Q: What are the starting sequences?

A: The target is a type II toxin-antitoxin system RelE/ParE family toxin from an unclassified Rhizobium, or possibly one domain of it: MTRPLIVHPDAAEELNQLYDYIAEQAGPARAWMYVSAIRSFLNDLCTYPERGSLRGGVVQGLRIIGFRRRLSIAFVARENYVLVLGFFYAGRNIDPTLLTERVRSTTSR

The binder is a nanobody, numbered sequentially along its chain: EVQLVESGGGLVQAGESLRLSCAASGSISSFNSVGWYRQPPGKQREGVAAIFPLDITLYAESVKGRFAISKANAKNTVYLQMNSLRPEDTAVYYCKVAEFLFPYWGQGTQVTVSS

This is the structural model for those sequences.
């Protein structure tokens, strides 16, 4: 059973910024390949969303999963979808306050 | 490539309503996300509202209960109903669509709310 993938708009912006960073450093072809691989990884995650480490604390059900050692992806699995809350590249600290704000912006219908 | 054209902006008084429209040059049913962003004067662009599959919606906390996003796939159009407008809602409003990460942006439409 595959749940649809939802990427929070602010997380999508972080991923666009990562694309731009890699494109500047290594060219747009490499950036596209890296981001496309993230896309495939996230689609797999929607099939088996109970991967990654559960993080206790303010965001209930928060999970962190690594991608190719340089990227941490913060997400929650809901009954009907997977919500990606943030991308943290190259050792950037995972910010619980930011993730809490992003979860609160979500409205289910 | 898809082109987006926003309309419906203007000058209104606080407490009034506006409805923004975003017309797309191609089908919007193929995009995973459709949404609205705004850039207040002197500030960075911020997310306002978005629609995802299964009619899952996201709203900024500052607009919850006042704004409603919708789409009409047959018309390739995304709407933002803005009720109970406040002066702090003054901004250029941009439509955005994305399949995954490769967004298409509109040109923006000005909304000005006078007190």

Q: Where does it sit?

A: Binder CDR2 lies against target P4, I6, H8, P9 and Y81 and pairs with the backbone of target S105 and T107. CDR3 covers a helical surface around target L15, Y19, V35 and R39. All structures and binding effects here are computed, not measured. Each design is compared with the reference, the best design so far.

Q: The first design combines T57Y in CDR2 with E99W and L101K in CDR3. T57 hydrogen-bonds to target T107, E99 has no stable partner, and L101 rests on target L15 and V35. Is it a stronger binder than the start?

A: No, it is predicted to be weaker, and no reliable pose emerges. Lysine's charge probably suits that greasy patch poorly, though any of the swaps could contribute.

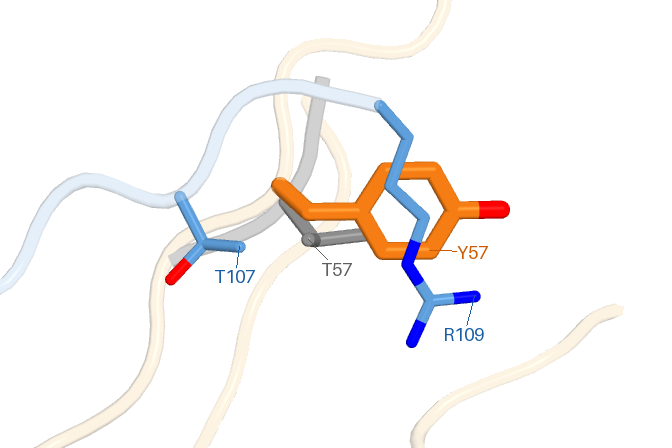
T57Y near target T107 and R109, overlaid on the reference pose, with the old side chain gray, the new one orange and target residues blue. In every panel, a dashed line is a polar contact in that particular model; a bond that most other predictions lack is treated as absent in the text.

Q: Next come P53L, T57S and L101A. P53, in CDR2, touches target P4, while T57 and L101 sit as before. Which way does affinity shift?

A: Predicted affinity drops, and the binder's placement is uncertain. Alanine offers target L15 and V35 less surface, while losing proline may loosen CDR2.

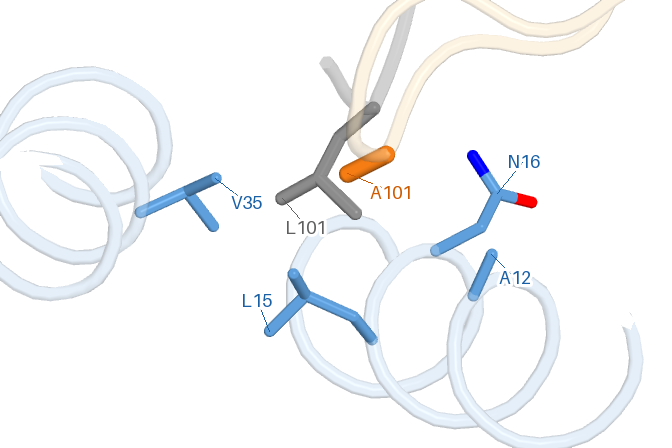
L101A with target A12, L15, N16 and V35.

Q: I56 leans on target Y81, Y59 pairs backbones with target S105, and E99 is free. Do I56N, Y59Q and E99D improve or spoil binding?

A: They tend to spoil it in the model, leaving no trustworthy pose. Asparagine may be too polar to replace isoleucine against an aromatic ring, but that swap is not isolated.

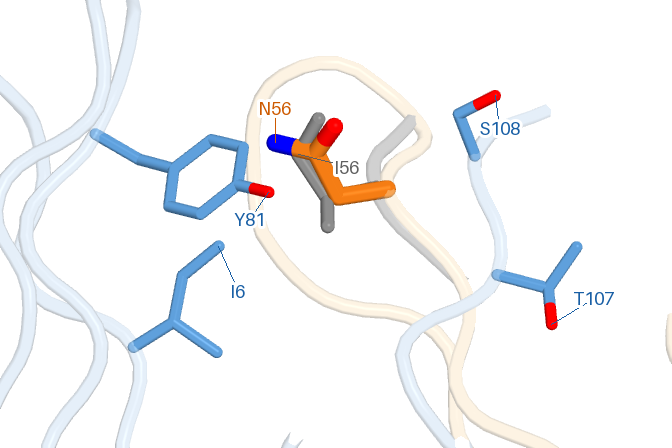
I56N with target I6, Y81, T107 and S108.

Q: Binder P103, in CDR3, only grazes target N16. Is P103G tighter or looser?

A: Tighter, by prediction, and it becomes the reference. Glycine has no lasting contact, but binder R45 gains a salt bridge to target E13 and F102 reaches target V35, while some CDR2 contacts fade. Removing the proline may let the loop settle differently.

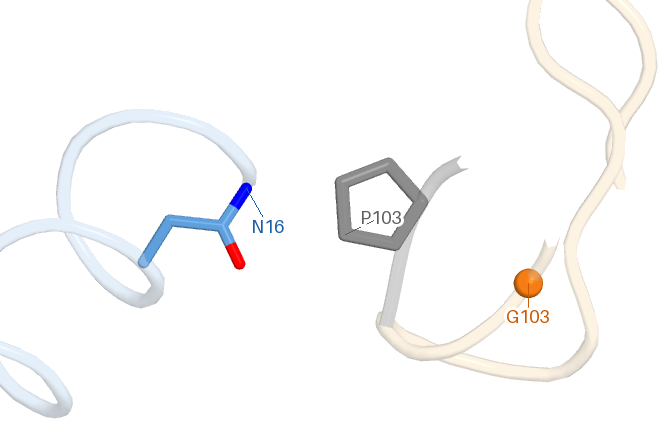
P103G with target N16.

Q: L101 now rests on target A12 and L15. Does L101G make a stronger binder?

A: No, it is predicted to be far weaker, with no dependable pose. This swap stands alone, suggesting that the position needs nonpolar surface, backbone restraint or both.

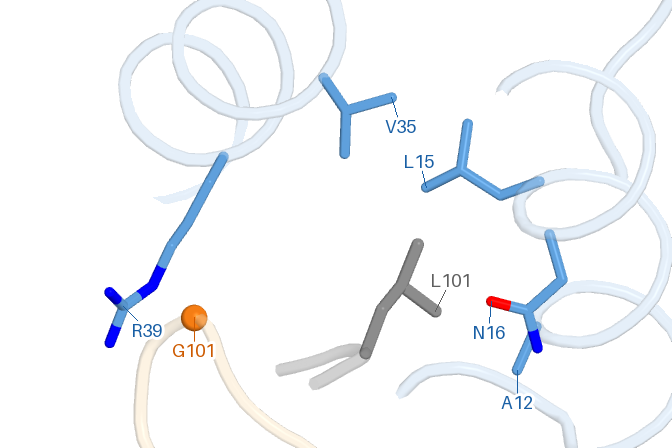
L101G near target A12, L15, N16, V35 and R39, overlaid on the reference pose.

Q: In CDR2, F52 touches target I6. E99 brushes target R39, and F102 lies against target Y19, W32 and V35. Where do F52Y, E99M and F102L send affinity?

A: Downward, the model suggests, and the pose is unresolved. Leucine may cover that aromatic patch less well than phenylalanine, though the other swaps could matter too.

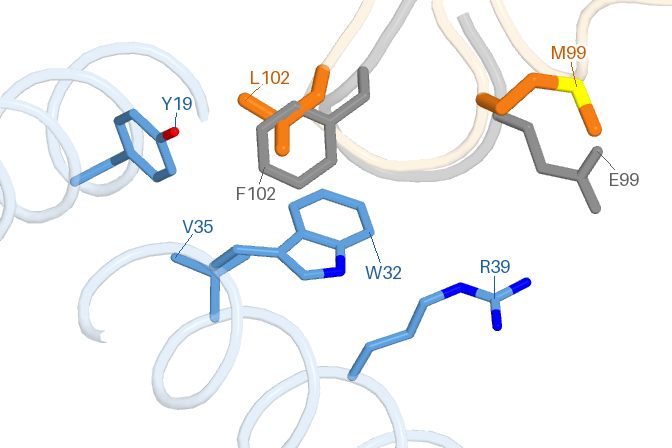
F102L and E99M with target Y19, W32, V35 and R39.

Q: P53 touches target P4, T57 hydrogen-bonds to target T107, and L101 covers target A12 and L15. Do P53E, T57L and L101G help or harm binding?

A: They are predicted to harm it greatly, and no clear pose forms. L101G alone does similar damage, so this says little about the other two.

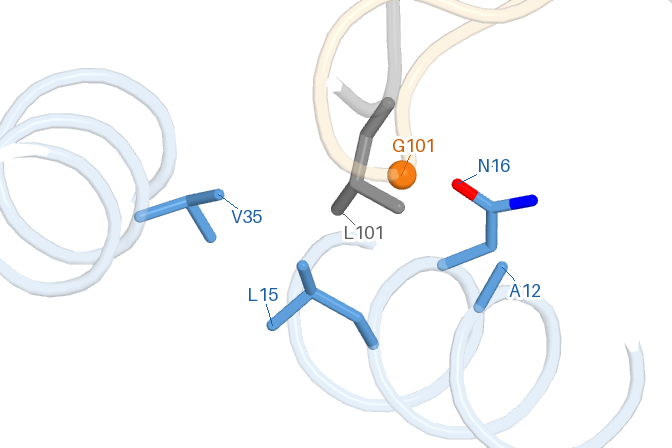
L101G with target A12, L15, N16 and V35.

Q: K96, at the base of CDR3, just reaches target N16. Is K96R tighter or looser?

A: Neither. Predicted affinity roughly matches the reference, which stays. Arginine keeps the charge and finds no regular partner, so little seems gained or lost.

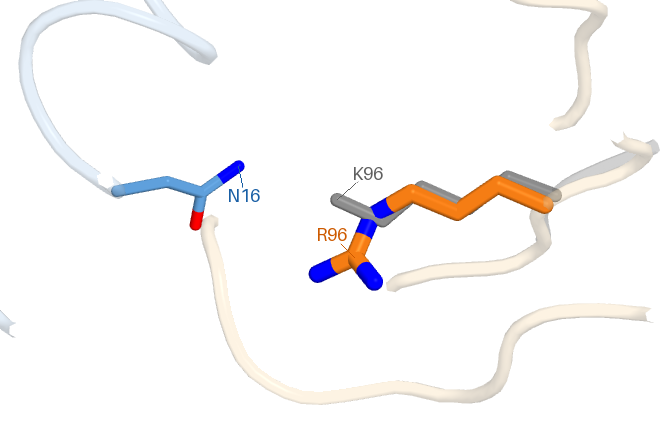
K96R with target N16.

Q: Take F52M, L58N and L101P. F52 meets target I6, L58 in CDR2 lies on target H8, P9 and T106, and L101 covers target A12 and L15. Is this design stronger?

A: Yes, stronger in the prediction, and all three swaps carry forward. M52 spans target I6 and P9, and N58 hydrogen-bonds to target H8, S105 and T106. P101 nestles against target Y19, W32 and V35, its backbone bonding to target N16. Framework Y37 gains hydrogen bonds to target P9 and D10, though the R45 salt bridge goes. Asparagine plausibly suits its polar neighbors, and proline offers a rigid, nonpolar ring, but the credit cannot be divided.

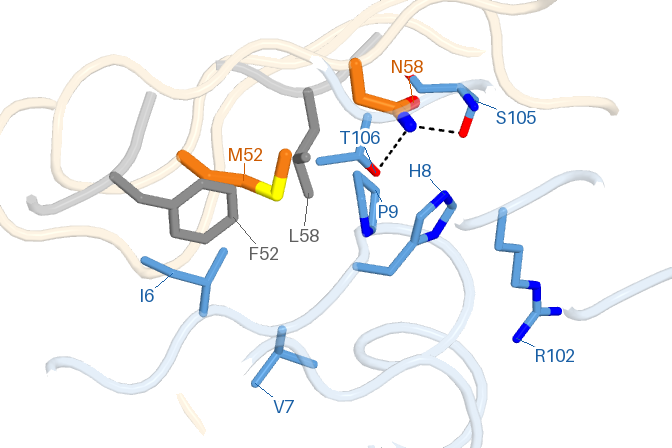
L58N and F52M with target I6, V7, H8, P9, R102, S105 and T106.

Q: In this reference, P53 touches target I6, L54 touches target P4, and the G103 backbone bonds to target N16. How do P53R, L54R and G103V move affinity?

A: It is expected to fall. R53 keeps target I6 and bonds to the backbone of target L5, R54 keeps target P4, and V103 meets target N16. However, binder N58 no longer lies against target H8, and K96 trades its bond to target N16 for one to P9. Two neighboring positive charges may sit badly on this nonpolar stretch.

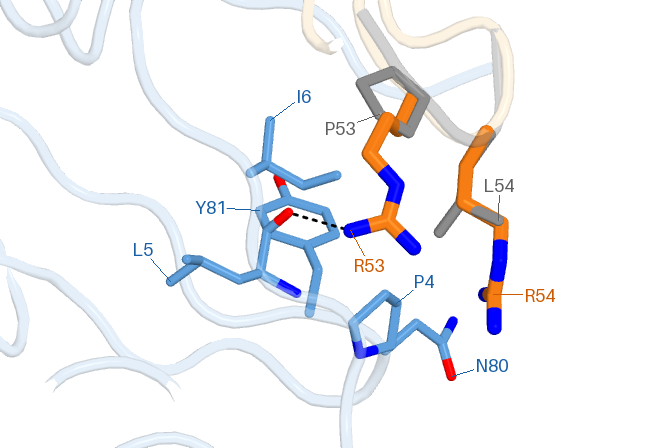
L54R and P53R with target P4, L5, I6, N80 and Y81.

Q: In CDR1, S29 has no stable contact and N32 touches target V7. G103 still bonds to target N16. Do S29A, N32D and G103V improve or spoil binding?

A: They greatly improve predicted binding, making this the reference. V103 fits against target A12, E13 and N16 and keeps the backbone bond, while P101 pairs backbones with target N16. Neither A29 nor D32 holds onto the target. Valine filling space along the helix is an appealing explanation, but it also appears in the previous design, so its context or the CDR1 swaps must matter.

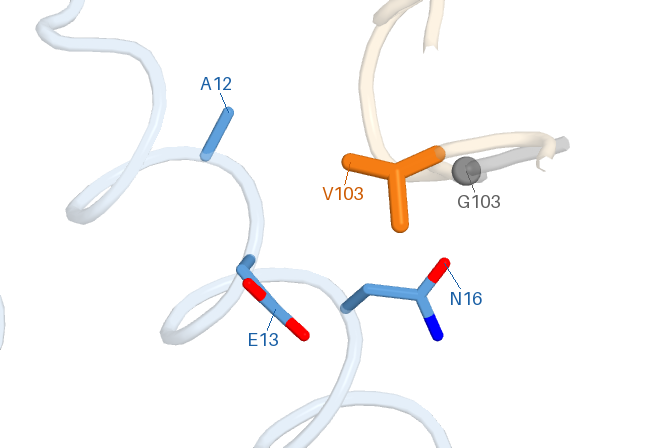
G103V with target A12, E13 and N16.

Q: Binder V103 now sits on target A12, E13 and N16. Is V103L tighter or looser?

A: Looser, as modelled. Leucine keeps target E13 and N16 but loses A12 and the backbone bond. P101 also loses its backbone pairing with target N16, and a new salt bridge from binder D32 to target R39 does not compensate. The longer side chain probably nudges the loop off the helix.

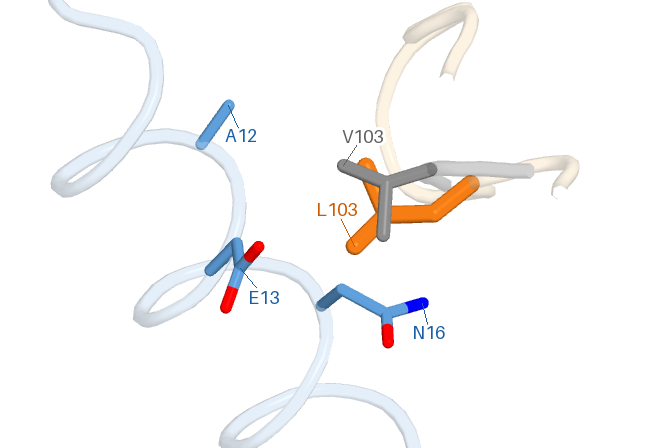
V103L with target A12, E13 and N16.

Q: T57 pairs backbones with target T107, N58 bonds to target H8, S105 and T106, and F102 touches target N16 and Y19. Do T57S, N58R and F102W give a stronger binder?

A: No, a far weaker one is predicted, without a credible pose. Arginine is probably too long to reproduce asparagine's hydrogen bonds, and tryptophan may crowd the helix.

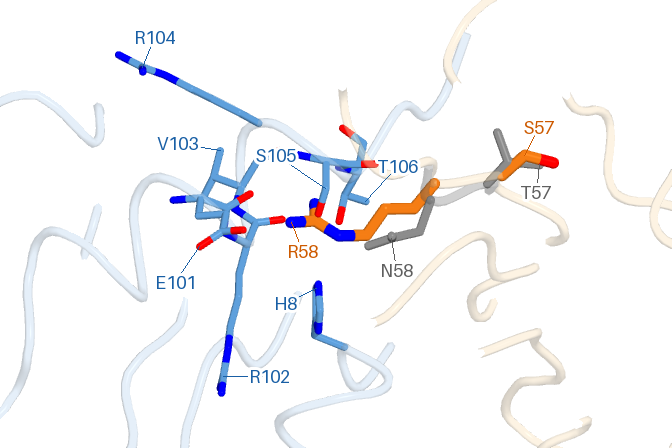
N58R and T57S near target H8 and E101 through T106, overlaid on the reference pose.

Q: A50, in CDR2, touches target P9, with T57 and N58 bonded as before. Which direction does affinity take with A50I, T57L and N58L?

A: Sharply downward, by prediction. I50 still meets target P9, and L57 keeps the backbone pairing and adds target R109. L58 lies on target H8, P9 and S105 but cannot make asparagine's side-chain hydrogen bonds. That loss is a likely cause, although the bulkier I50 or L57 could share it.

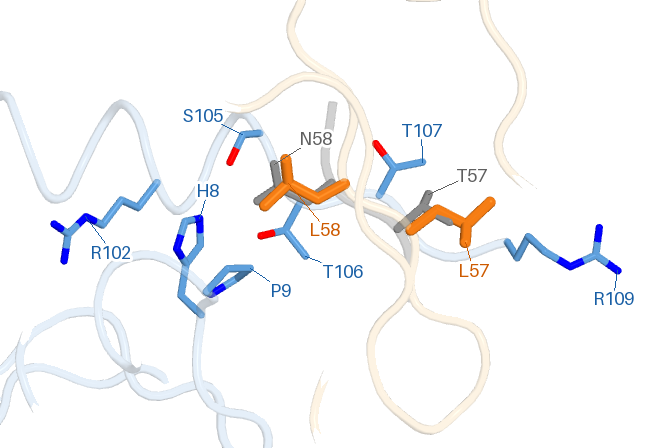
N58L and T57L with target H8, P9, R102, S105, T106, T107 and R109.

Q: L54 touches target P4, and I56 meets target I6, Y81 and S108. P101 covers target L15, W32 and V35 and bonds to target N16. Do L54F, I56L and P101Q help or hurt?

A: They hurt predicted binding badly, and the pose becomes unreliable. Glutamine brings a flexible, polar side chain to a hydrophobic patch, and the CDR2 swaps may also disturb the fit.

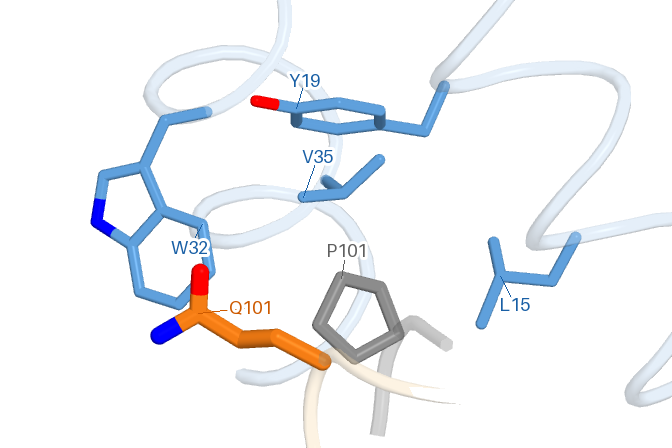
P101Q near target L15, Y19, W32 and V35, overlaid on the reference pose.

Q: P53 touches target I6, P101 sits as before, and F102 meets target N16 and Y19. Is a design with P53Q, P101Y and F102M tighter or looser?

A: It is computed to be looser. Q53 keeps target I6, and Y101 covers target L15, Y19 and V35 but not W32. M102 only skims target N16, and binder V103 loses target A12 and its backbone bond. The larger residue at 101 may displace the rest of the loop.

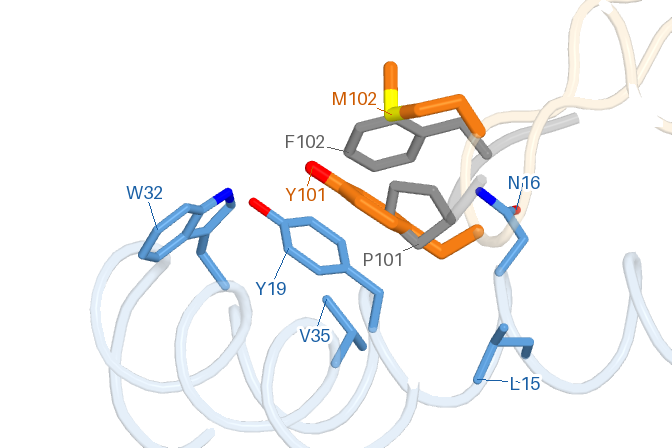
P101Y and F102M with target L15, N16, Y19, W32 and V35.

Q: A98, in CDR3, lightly touches target A12. Is A98G a stronger binder?

A: No, it is predicted to be weaker. Glycine makes no lasting contact. Binder F100 loses target V35 and framework K64 loses its bond to target R104, although F102 gains target W32. So slight an original contact hardly explains the result, but added loop flexibility might.

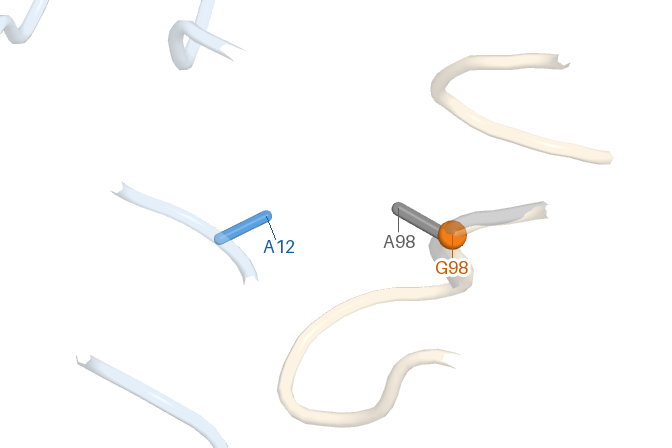
A98G with target A12.

Q: Which design is best overall?

A: The one carrying S29A, N32D, F52M, L58N, L101P and P103V. It is predicted to bind far better than the start, with a confidently modelled interface: EVQLVESGGGLVQAGESLRLSCAASGSIASFDSVGWYRQPPGKQREGVAAIMPLDITNYAESVKGRFAISKANAKNTVYLQMNSLRPEDTAVYYCKVAEFPFVYWGQGTQVTVSS

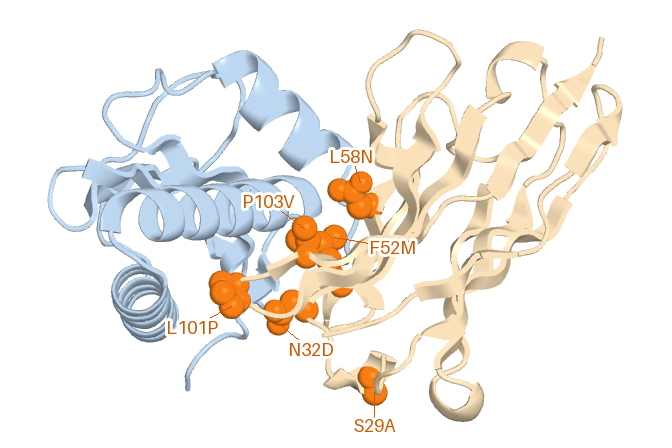
The final complex, with the target pale blue, the binder pale orange and side chains that differ from the start as orange spheres.

Q: What does this target want from a binder?

A: The predictions favor two gripping surfaces. In CDR2, nonpolar A50, M52, P53, L54 and I56 cover target P4, I6, P9 and Y81. Binder 57 and 59 pair backbones with target T107 and S105, and a short polar N58 bonds to target H8, S105 and T106.

In CDR3, they favor aromatic F100 and F102 around a compact, nonpolar P101, together covering target L15, Y19, W32 and V35. A small branched V103 fits beside target A12 and E13, and the backbones of 101 and 103 bond to target N16.

The clearest things to avoid, from single swaps, are glycine at binder 98 or 101 and leucine in place of V103. Combined swaps also argue, less firmly, against charges at 53 and 54, charged or polar side chains at 101, replacing N58, and giving up phenylalanine at 102.